Scientist: The target is a DUF2493 domain-containing protein from Pseudobacteroides.

Target sequence: MKVLVSGSRFYRDYQKILAVVKSLNIDLIIAGGCRGADTLAVRAARQCGISFIEYPADWQRFGKSAGPIRNAQMIKMEKPDLVLFFHENLSCSKGTVDMLHRVIEANIPYKIFT

Starting minibinder: NISKEDRKELEAFYKDFQAFTKRQDRFITKNQGLSPSLLNALEDSLNDMKGLLEEIEQELYINQ

The predicted pose of the binder on its target:
């Protein structure tokens, strides 16, 4: 199963991310490369021996559009089976809201953790 | 409100730091046999390093 992790740049609950990752049969973790939820998901992948791939945004090339472009790329290139959001307040993050809209439009299952 | 000289130096620093952050990411991945305390320190510092990259990106490419 391919799992995309998205969430807050300030998410700190590593034990929750680790517990969720261990509870699933994951073959690949896909993350955006940011601090917070993205980095903790990669940390969990390393600890569990799960393969991962990171999609950092190209701010130099695309400026303010880099986040949405990277989010679209992740969905298109990896076609995740499940998306996990780790965010203390989902409504306050433009990048996470952008990913959520794409996930809903692509009809991909998702779960939100606080 | 950054000078052209300061911007040029910050961009050079950013590219070097970004490359080093990527190198540290690969190092952690390849060296999971290190002590837990060292791995934790490497992971914690990686998160902070990505935070610094984000601040620099705001200055250079987003808050124009």
């Amino acid at each position: 199963m391919k799992v995309l992790v998205s969430g807050s740049r300030f998410y700190r609950d590593y034990q929750k991310i680790l517990a969720v990752v261990k509870s699933l049969n994951i073959d690949l973790i896909i993350a955006g490369g940011c601090r917070g939820a993205d980095t903790l998901a990669v940390r969990a992948a390393r600890q569990c021996g799960i393969s991962f791939i990171e999609y950092p945004a190209d701010w130099q090339r695309f400026g303010k559009s880099a986040g949405p472009i990277r989010n679209a790329q992740m969905i298109k290139m990896e076609k995740p089976d499940l998306v996990l959001f780790f965010h203390e307040n989902l409504s306050c993050s433009k990048g996470t809201v952008d990913m959520l809209h794409r996930v809903i439009e692509a009809n991909i299952p998702y779960k939100i953790f606080t | 409100n950054i000078s052209k000289e300061d911007r040029k130096e910050l961009e050079a620093f950013y590219k070097d730091f970004q490359a080093f952050t990527k190198r540290q990411d690969r190092f952690i991945t390849k060296n999971q046999g290190l002590s837990p305390s060292l791995l934790n320190a490497l992971e914690d510092s990686l998160n902070d390093m990505k935070g610094l990259l984000e601040e620099i990106e705001q200055e250079l490419y987003i808050n124009q």

Colleague: Every structure and outcome here comes from prediction, and none from measurement.

Scientist: What does E55D+E57Q do, in the binder's second helix?

Colleague: Predicted binding is weaker. The shorter D55 forms a salt bridge with target R9 instead of R35, and binder E54 also loses its bridge to R35. Q57 keeps the hydrogen bond and packing with target W59. New packing appears against target C34 and K64, but apparently cannot make up for the lost charge pairing.

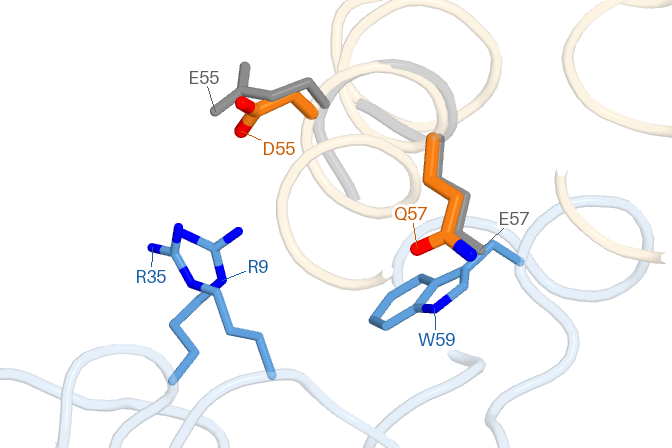
E55D+E57Q is shown near target R9, R35 and W59, with old side chains gray, new ones orange and target residues blue. Each close-up shows one of several predicted models, with close polar atoms joined by dashes; the text goes by what most predictions agree on, which may be fewer bonds.

Scientist: And I28V+E43G, one mutation in each helix?

Colleague: The modelled interaction gets much weaker, and no reliable complex emerges. In the parent sequence, I28 rests against target R46, while E43 makes a salt bridge to that arginine and lies against target R43. Valine shortens the first side chain, and glycine removes the second and may loosen the helix.

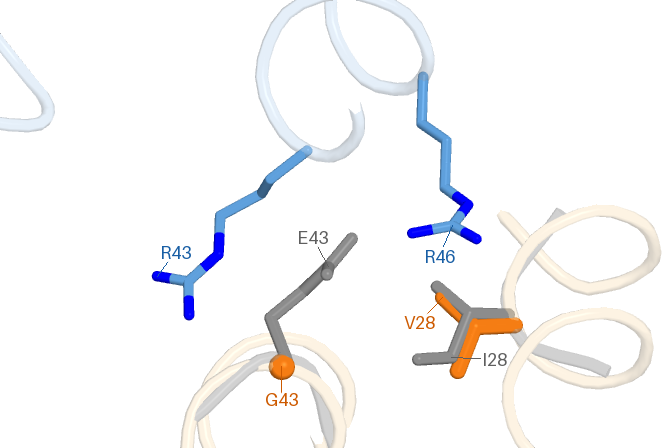
I28V+E43G is shown with target R43 and R46.

Scientist: What about two tryptophans, D25W+E43W?

Colleague: Computed binding drops sharply. W25 packs against target V42, F52 and E54, hydrogen bonding to the last, and W43 meets target T39, V42 and R43. However, both original acids formed salt bridges with target R46, and those vanish along with binder I28's packing there. Aromatic surface seems a poor substitute, even with a new backbone hydrogen bond between binder T29 and that arginine.

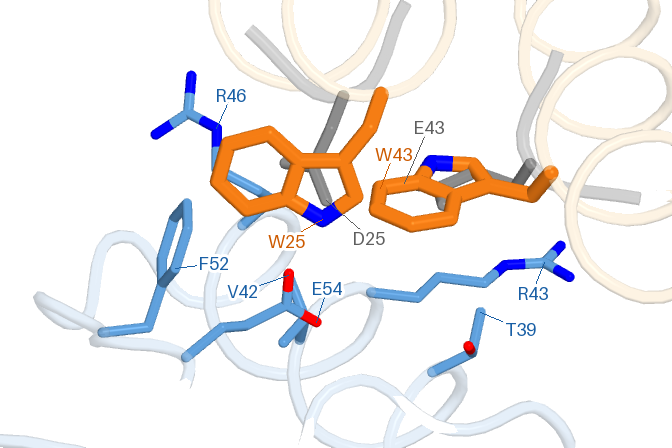
D25W+E43W appears among target T39, V42, R43, R46, F52 and E54.

Scientist: How does T29D+Q58R fare?

Colleague: It is predicted to bind far worse. Position 29, in the first helix, touches target F52 either way. Q58, in the second, had no steady partner, whereas R58 puts a positive charge near target R9. Repulsion is plausible, though an aspartate against an aromatic ring could also be costly.

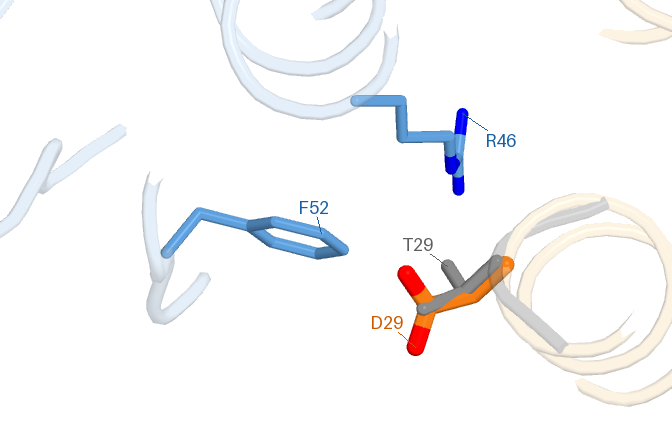
T29D is shown beside target R46 and F52.

Scientist: What happens with K50T+E54H, in the second helix?

Colleague: The modelled interaction gets weaker. Binder K50 had hydrogen bonds to target T39 and the G33 backbone, plus a salt bridge to target E54. The binder's own E54 bridged target R9 and R35. The replacements offer only packing, T50 against target C34 and R35 and H54 against R9, so the lost polar network probably matters.

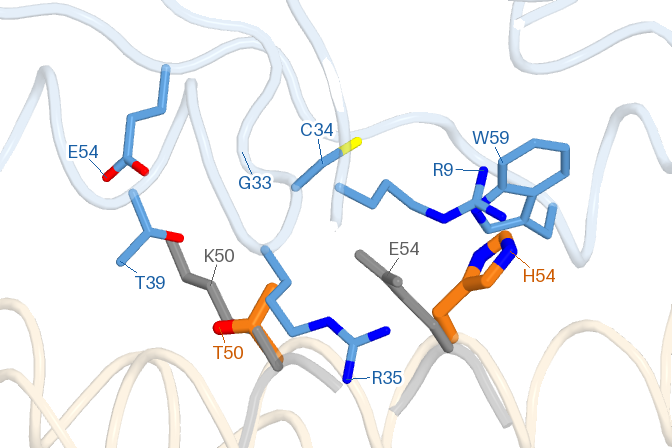
K50T+E54H is shown with target residues including R9, G33, C34, R35, T39 and E54.

Scientist: And Q32M+Q58E?

Colleague: Predicted binding is stronger, and this mutant becomes the parent sequence. M32, in the loop between the helices, lies against target R46 as glutamine did, perhaps suiting the arginine's hydrocarbon stem better. E58 only grazes target R9, but brings a complementary charge where R58 brought a like one. Either mutation could be responsible.

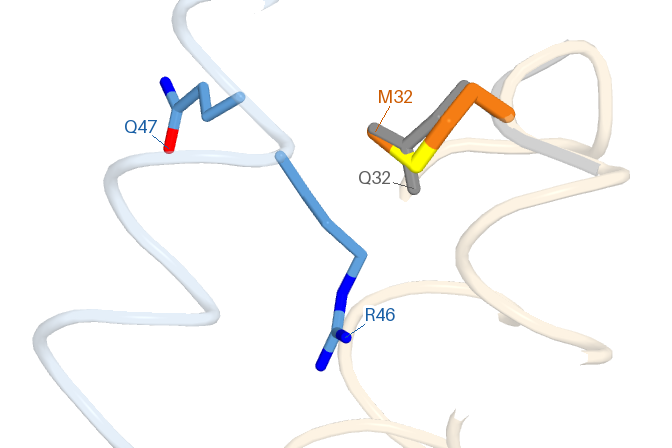
Q32M is shown next to target R46 and Q47.

Scientist: From that parent sequence, what does E54K+E55L do?

Colleague: Computed binding goes down steeply, with no dependable placement of the binder. E55 had only slight contact with target R35 in this parent, but binder E54 paired with both R9 and R35 and hydrogen bonded to the R35 backbone. Reversing its charge beside two target arginines is the likelier cause.

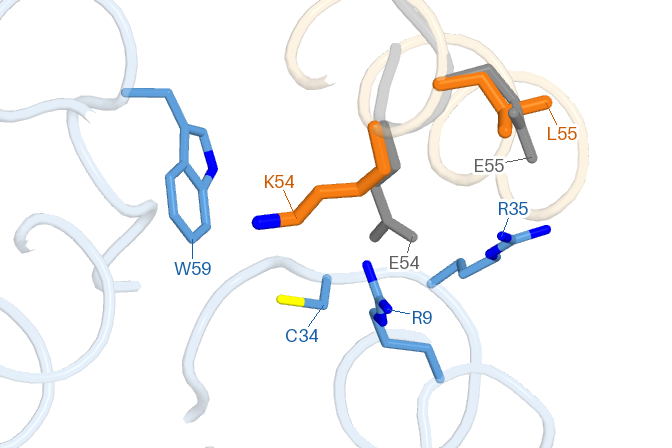
E54K+E55L is laid onto the parent's pose near target R9, C34, R35 and W59.

Scientist: What about I28Y+T29S, in the first helix?

Colleague: This mutant is predicted to bind much worse. Both parent residues meet target R46, I28 by packing and T29 now through a hydrogen bond. Tyrosine may crowd that site, but the mutant's position is too uncertain to tell.

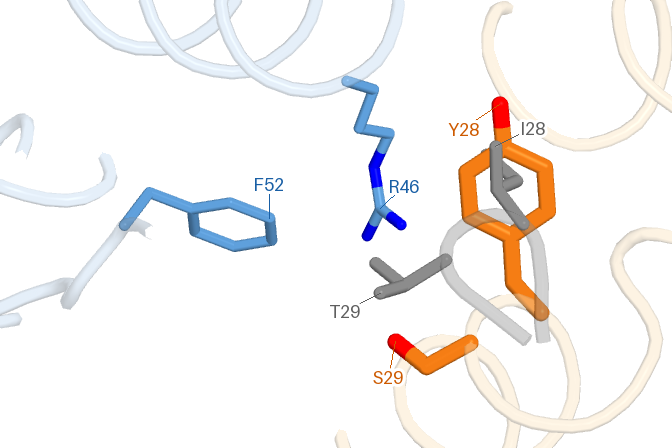
I28Y+T29S appears beside target R46 and F52.

Scientist: How does E43Y+E57Q turn out?

Colleague: Predicted binding is far weaker. Y43 still leans on target R43 but cannot form glutamate's salt bridge with target R46. Q57 again preserves the contacts with target W59, and packing is added at target R35 and K64. The missing bridge is the visible suspect, although both mutations remove a negative charge.

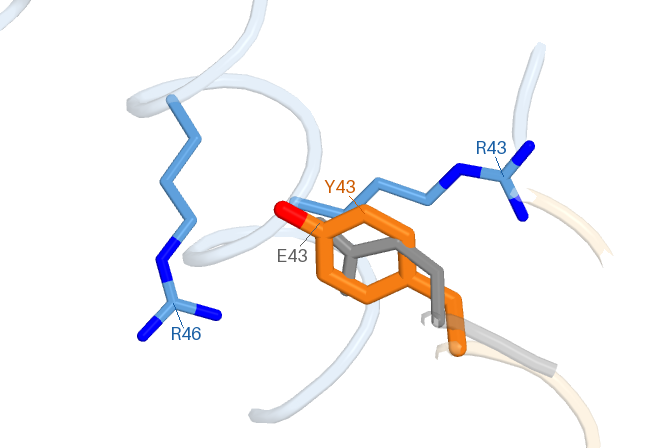
E43Y is shown with target R43 and R46.

Scientist: And G51K+E57Q?

Colleague: The modelled interaction weakens greatly, leaving no trustworthy bound arrangement. G51, in the second helix, sat just within reach of target R35, where lysine would add bulk and a like charge. Since Q57 retained its contacts with target W59 in earlier mutants, K51 looks more suspect, though E57Q has not appeared alone.

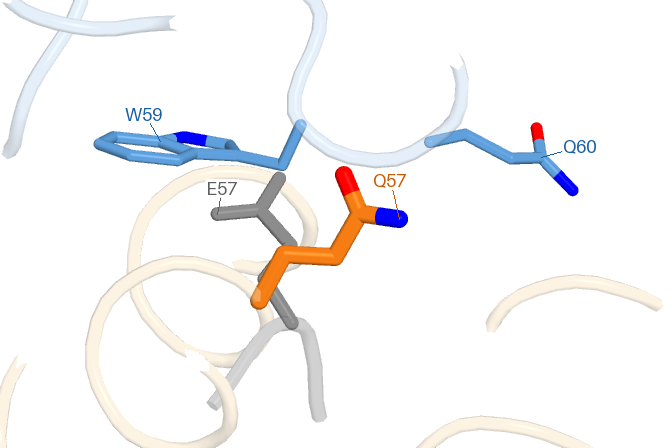
E57Q is shown near target W59 and Q60.

Scientist: What does E43N+E57R give?

Colleague: Much weaker predicted binding, and the binder cannot be placed with confidence. Asparagine lacks the charge with which E43 paired with target R46, and arginine reverses the charge of the residue that hydrogen bonded to target W59. Losing two acids probably suits this arginine-rich surface poorly.

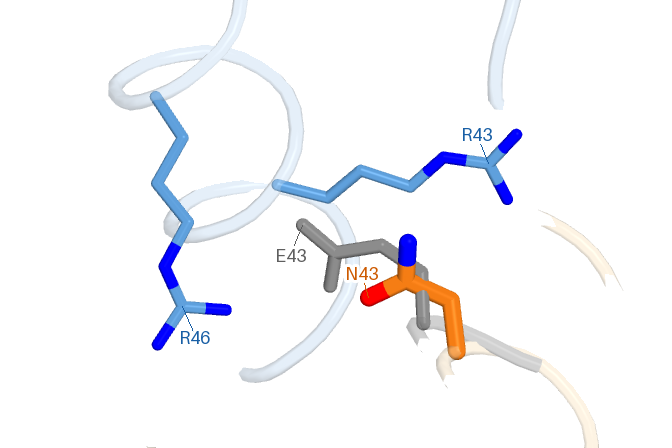
E43N appears alongside target R43 and R46.

Scientist: How about D25K+L46D?

Colleague: Computed binding falls a long way. K25 trades aspartate's salt bridge with target R46 for one with target E54. Binder position 46 hardly reaches the target, brushing R46 as leucine and T39 as aspartate. The trade may be unfavorable, or the leucine may help hold the binder's helices together; the contacts do not settle it.

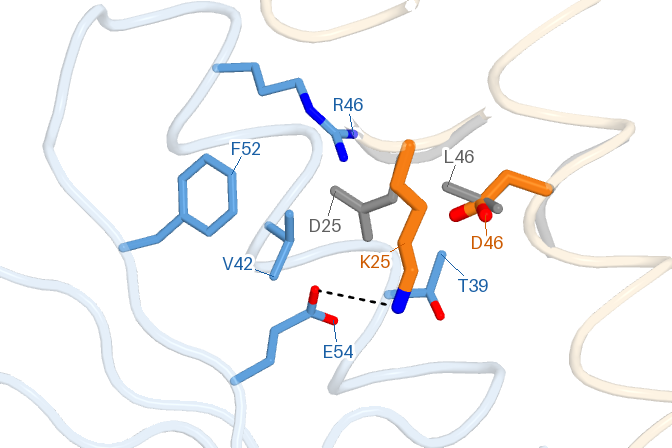
D25K+L46D is shown among target T39, V42, R46, F52 and E54.

Scientist: What is the effect of K15S+G51H?

Colleague: It is predicted to bind worse. In the first helix, S15 gives up lysine's marginal contact with target Q60, while in the second, H51 gains a hydrogen bond and packing with target R35. Those contacts do not explain the decline.

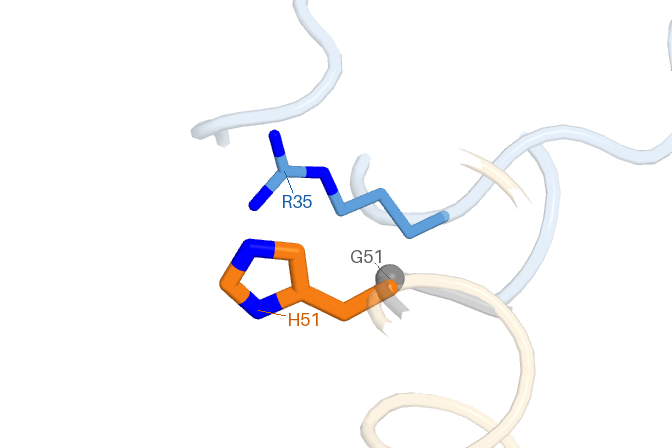
G51H is shown beside target R35.

Scientist: What happens with N47L+Y61Q, both in the second helix?

Colleague: Computed binding goes down sharply, and the mutant's pose is unresolved. Leucine cannot make binder N47's side-chain hydrogen bond to the target G36 backbone, and Q61 lacks the ring that lies against target W59 and Q60 in the parent sequence. Either loss could matter.

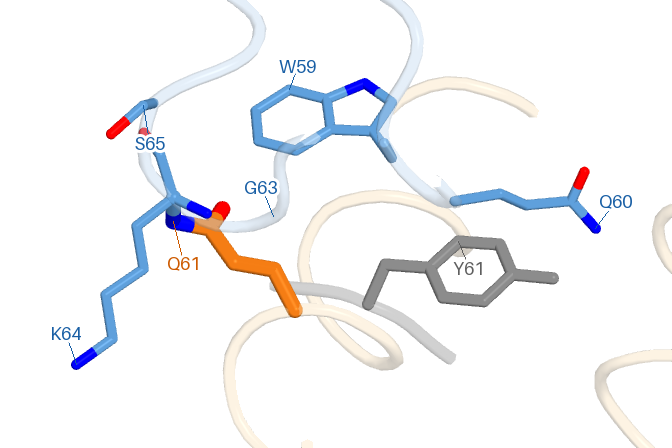
Y61Q is shown near target W59, Q60, G63, K64 and S65.

Scientist: And D25S+N47Q?

Colleague: The modelled interaction gets stronger, so both mutations join the parent sequence. D25 bridged to target R46 but also sat near the negative target E54. S25 holds the arginine through hydrogen bonds, one involving backbone, which may preserve the attachment while relieving repulsion. Binder Q47 keeps asparagine's hydrogen bond to the target G36 backbone and its packing against target T39. Glutamine also generally favors helices more, so either change could contribute.

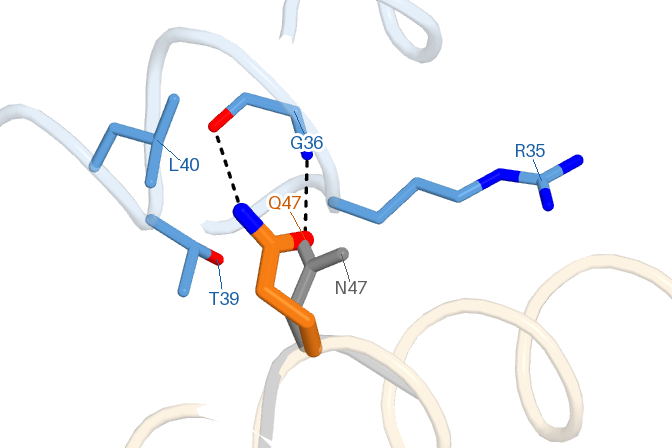
N47Q is shown with target R35, G36, T39 and L40.

Scientist: What does E43K+I62S do to that parent sequence?

Colleague: Predicted binding is much weaker, with no well-defined complex. Lysine would face target R43 and R46 with a like charge where glutamate complemented them. Near the binder's C terminus, serine also removes the hydrophobic side chain that rested on target W59.

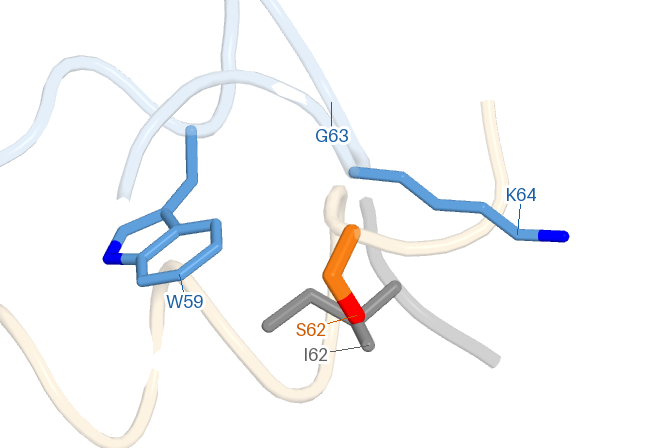
I62S appears beside target W59, G63 and K64.

Scientist: What about I28W+T29Q?

Colleague: It is predicted to bind far worse. The binder shifts, and both new side chains settle against target R43. Q29 keeps a hydrogen bond to target R46, but binder positions 25, 28 and 32 all lose their hold on that arginine. New contacts from binder R26 and E43 apparently do not compensate, suggesting that the larger side chains fit poorly here.

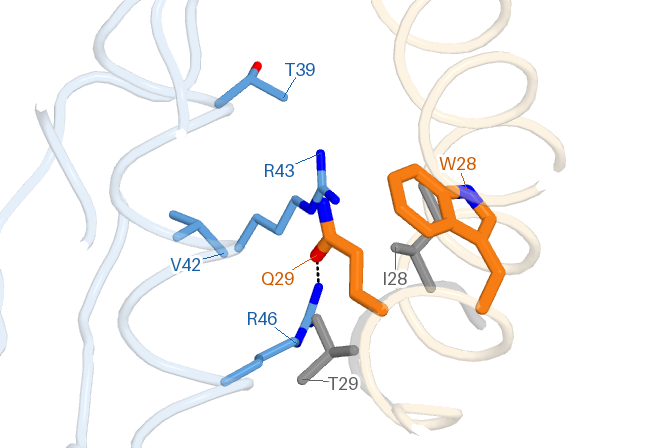
I28W+T29Q is shown near target T39, V42, R43 and R46, with the old binder laid onto the new pose.

Scientist: And E57W+Y61T?

Colleague: The modelled interaction gets much weaker, and no convincing pose remains. E57 and Y61 both lay against target W59, with E57 adding a hydrogen bond and Y61 reaching target Q60. Enlarging one and shrinking the other probably spoils that fit.

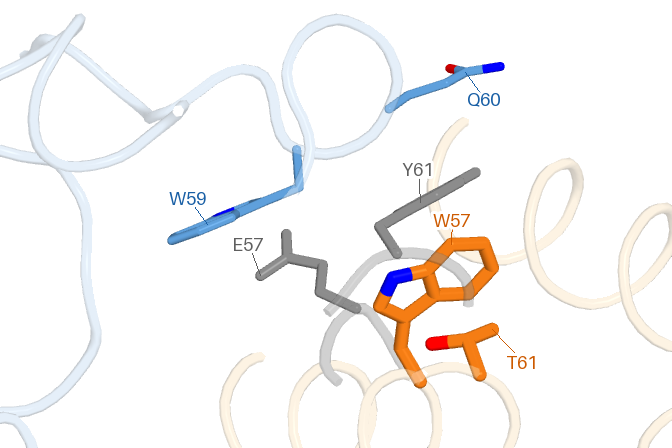
E57W+Y61T is laid onto the parent's pose beside target W59 and Q60.

Scientist: Which design is best overall?

Colleague: The one carrying D25S+Q32M+N47Q+Q58E, which is predicted to bind better than the start and has a confidently modelled interface.

Final sequence: NISKEDRKELEAFYKDFQAFTKRQSRFITKNMGLSPSLLNALEDSLQDMKGLLEEIEEELYINQ

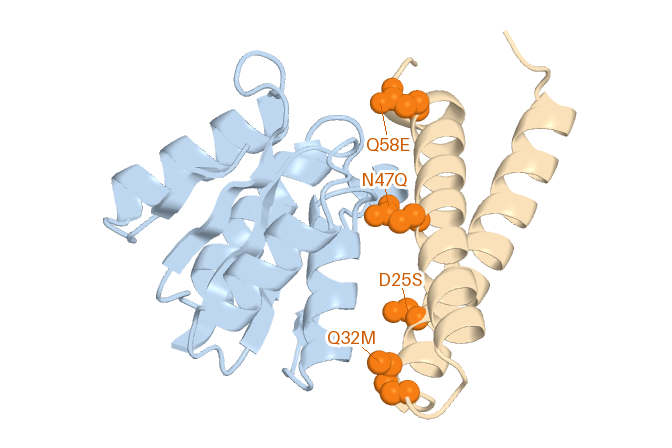
The whole final complex shows the target in pale blue and the binder in pale orange, with side chains that differ from the start as orange spheres.

Scientist: What does this target want from a binder?

Colleague: The predictions favor an acidic second helix facing the target's arginines: binder E43 with R46, D44 with R43, E54 with R9 and R35, and E58 with R9, a salt bridge in the final model. Binder K50 supplies a positive charge for target E54, while binder N40 and Q47 hydrogen bond to target R43 and the G36 backbone, respectively.

Around target R46, they favor small hydrogen-bonding residues at binder positions 25 and 29, with nonaromatic hydrophobic ones at 28 and 32. Target W59 is met by binder E57, the aromatic Y61 and the hydrophobic I62.

Because the mutations come in pairs, individual preferences remain inferences. The predictions argue against replacing binder E43 or E57, putting large rings at 28, enlarging G51, removing the ring at 61, or placing positive charges beside the target's arginines.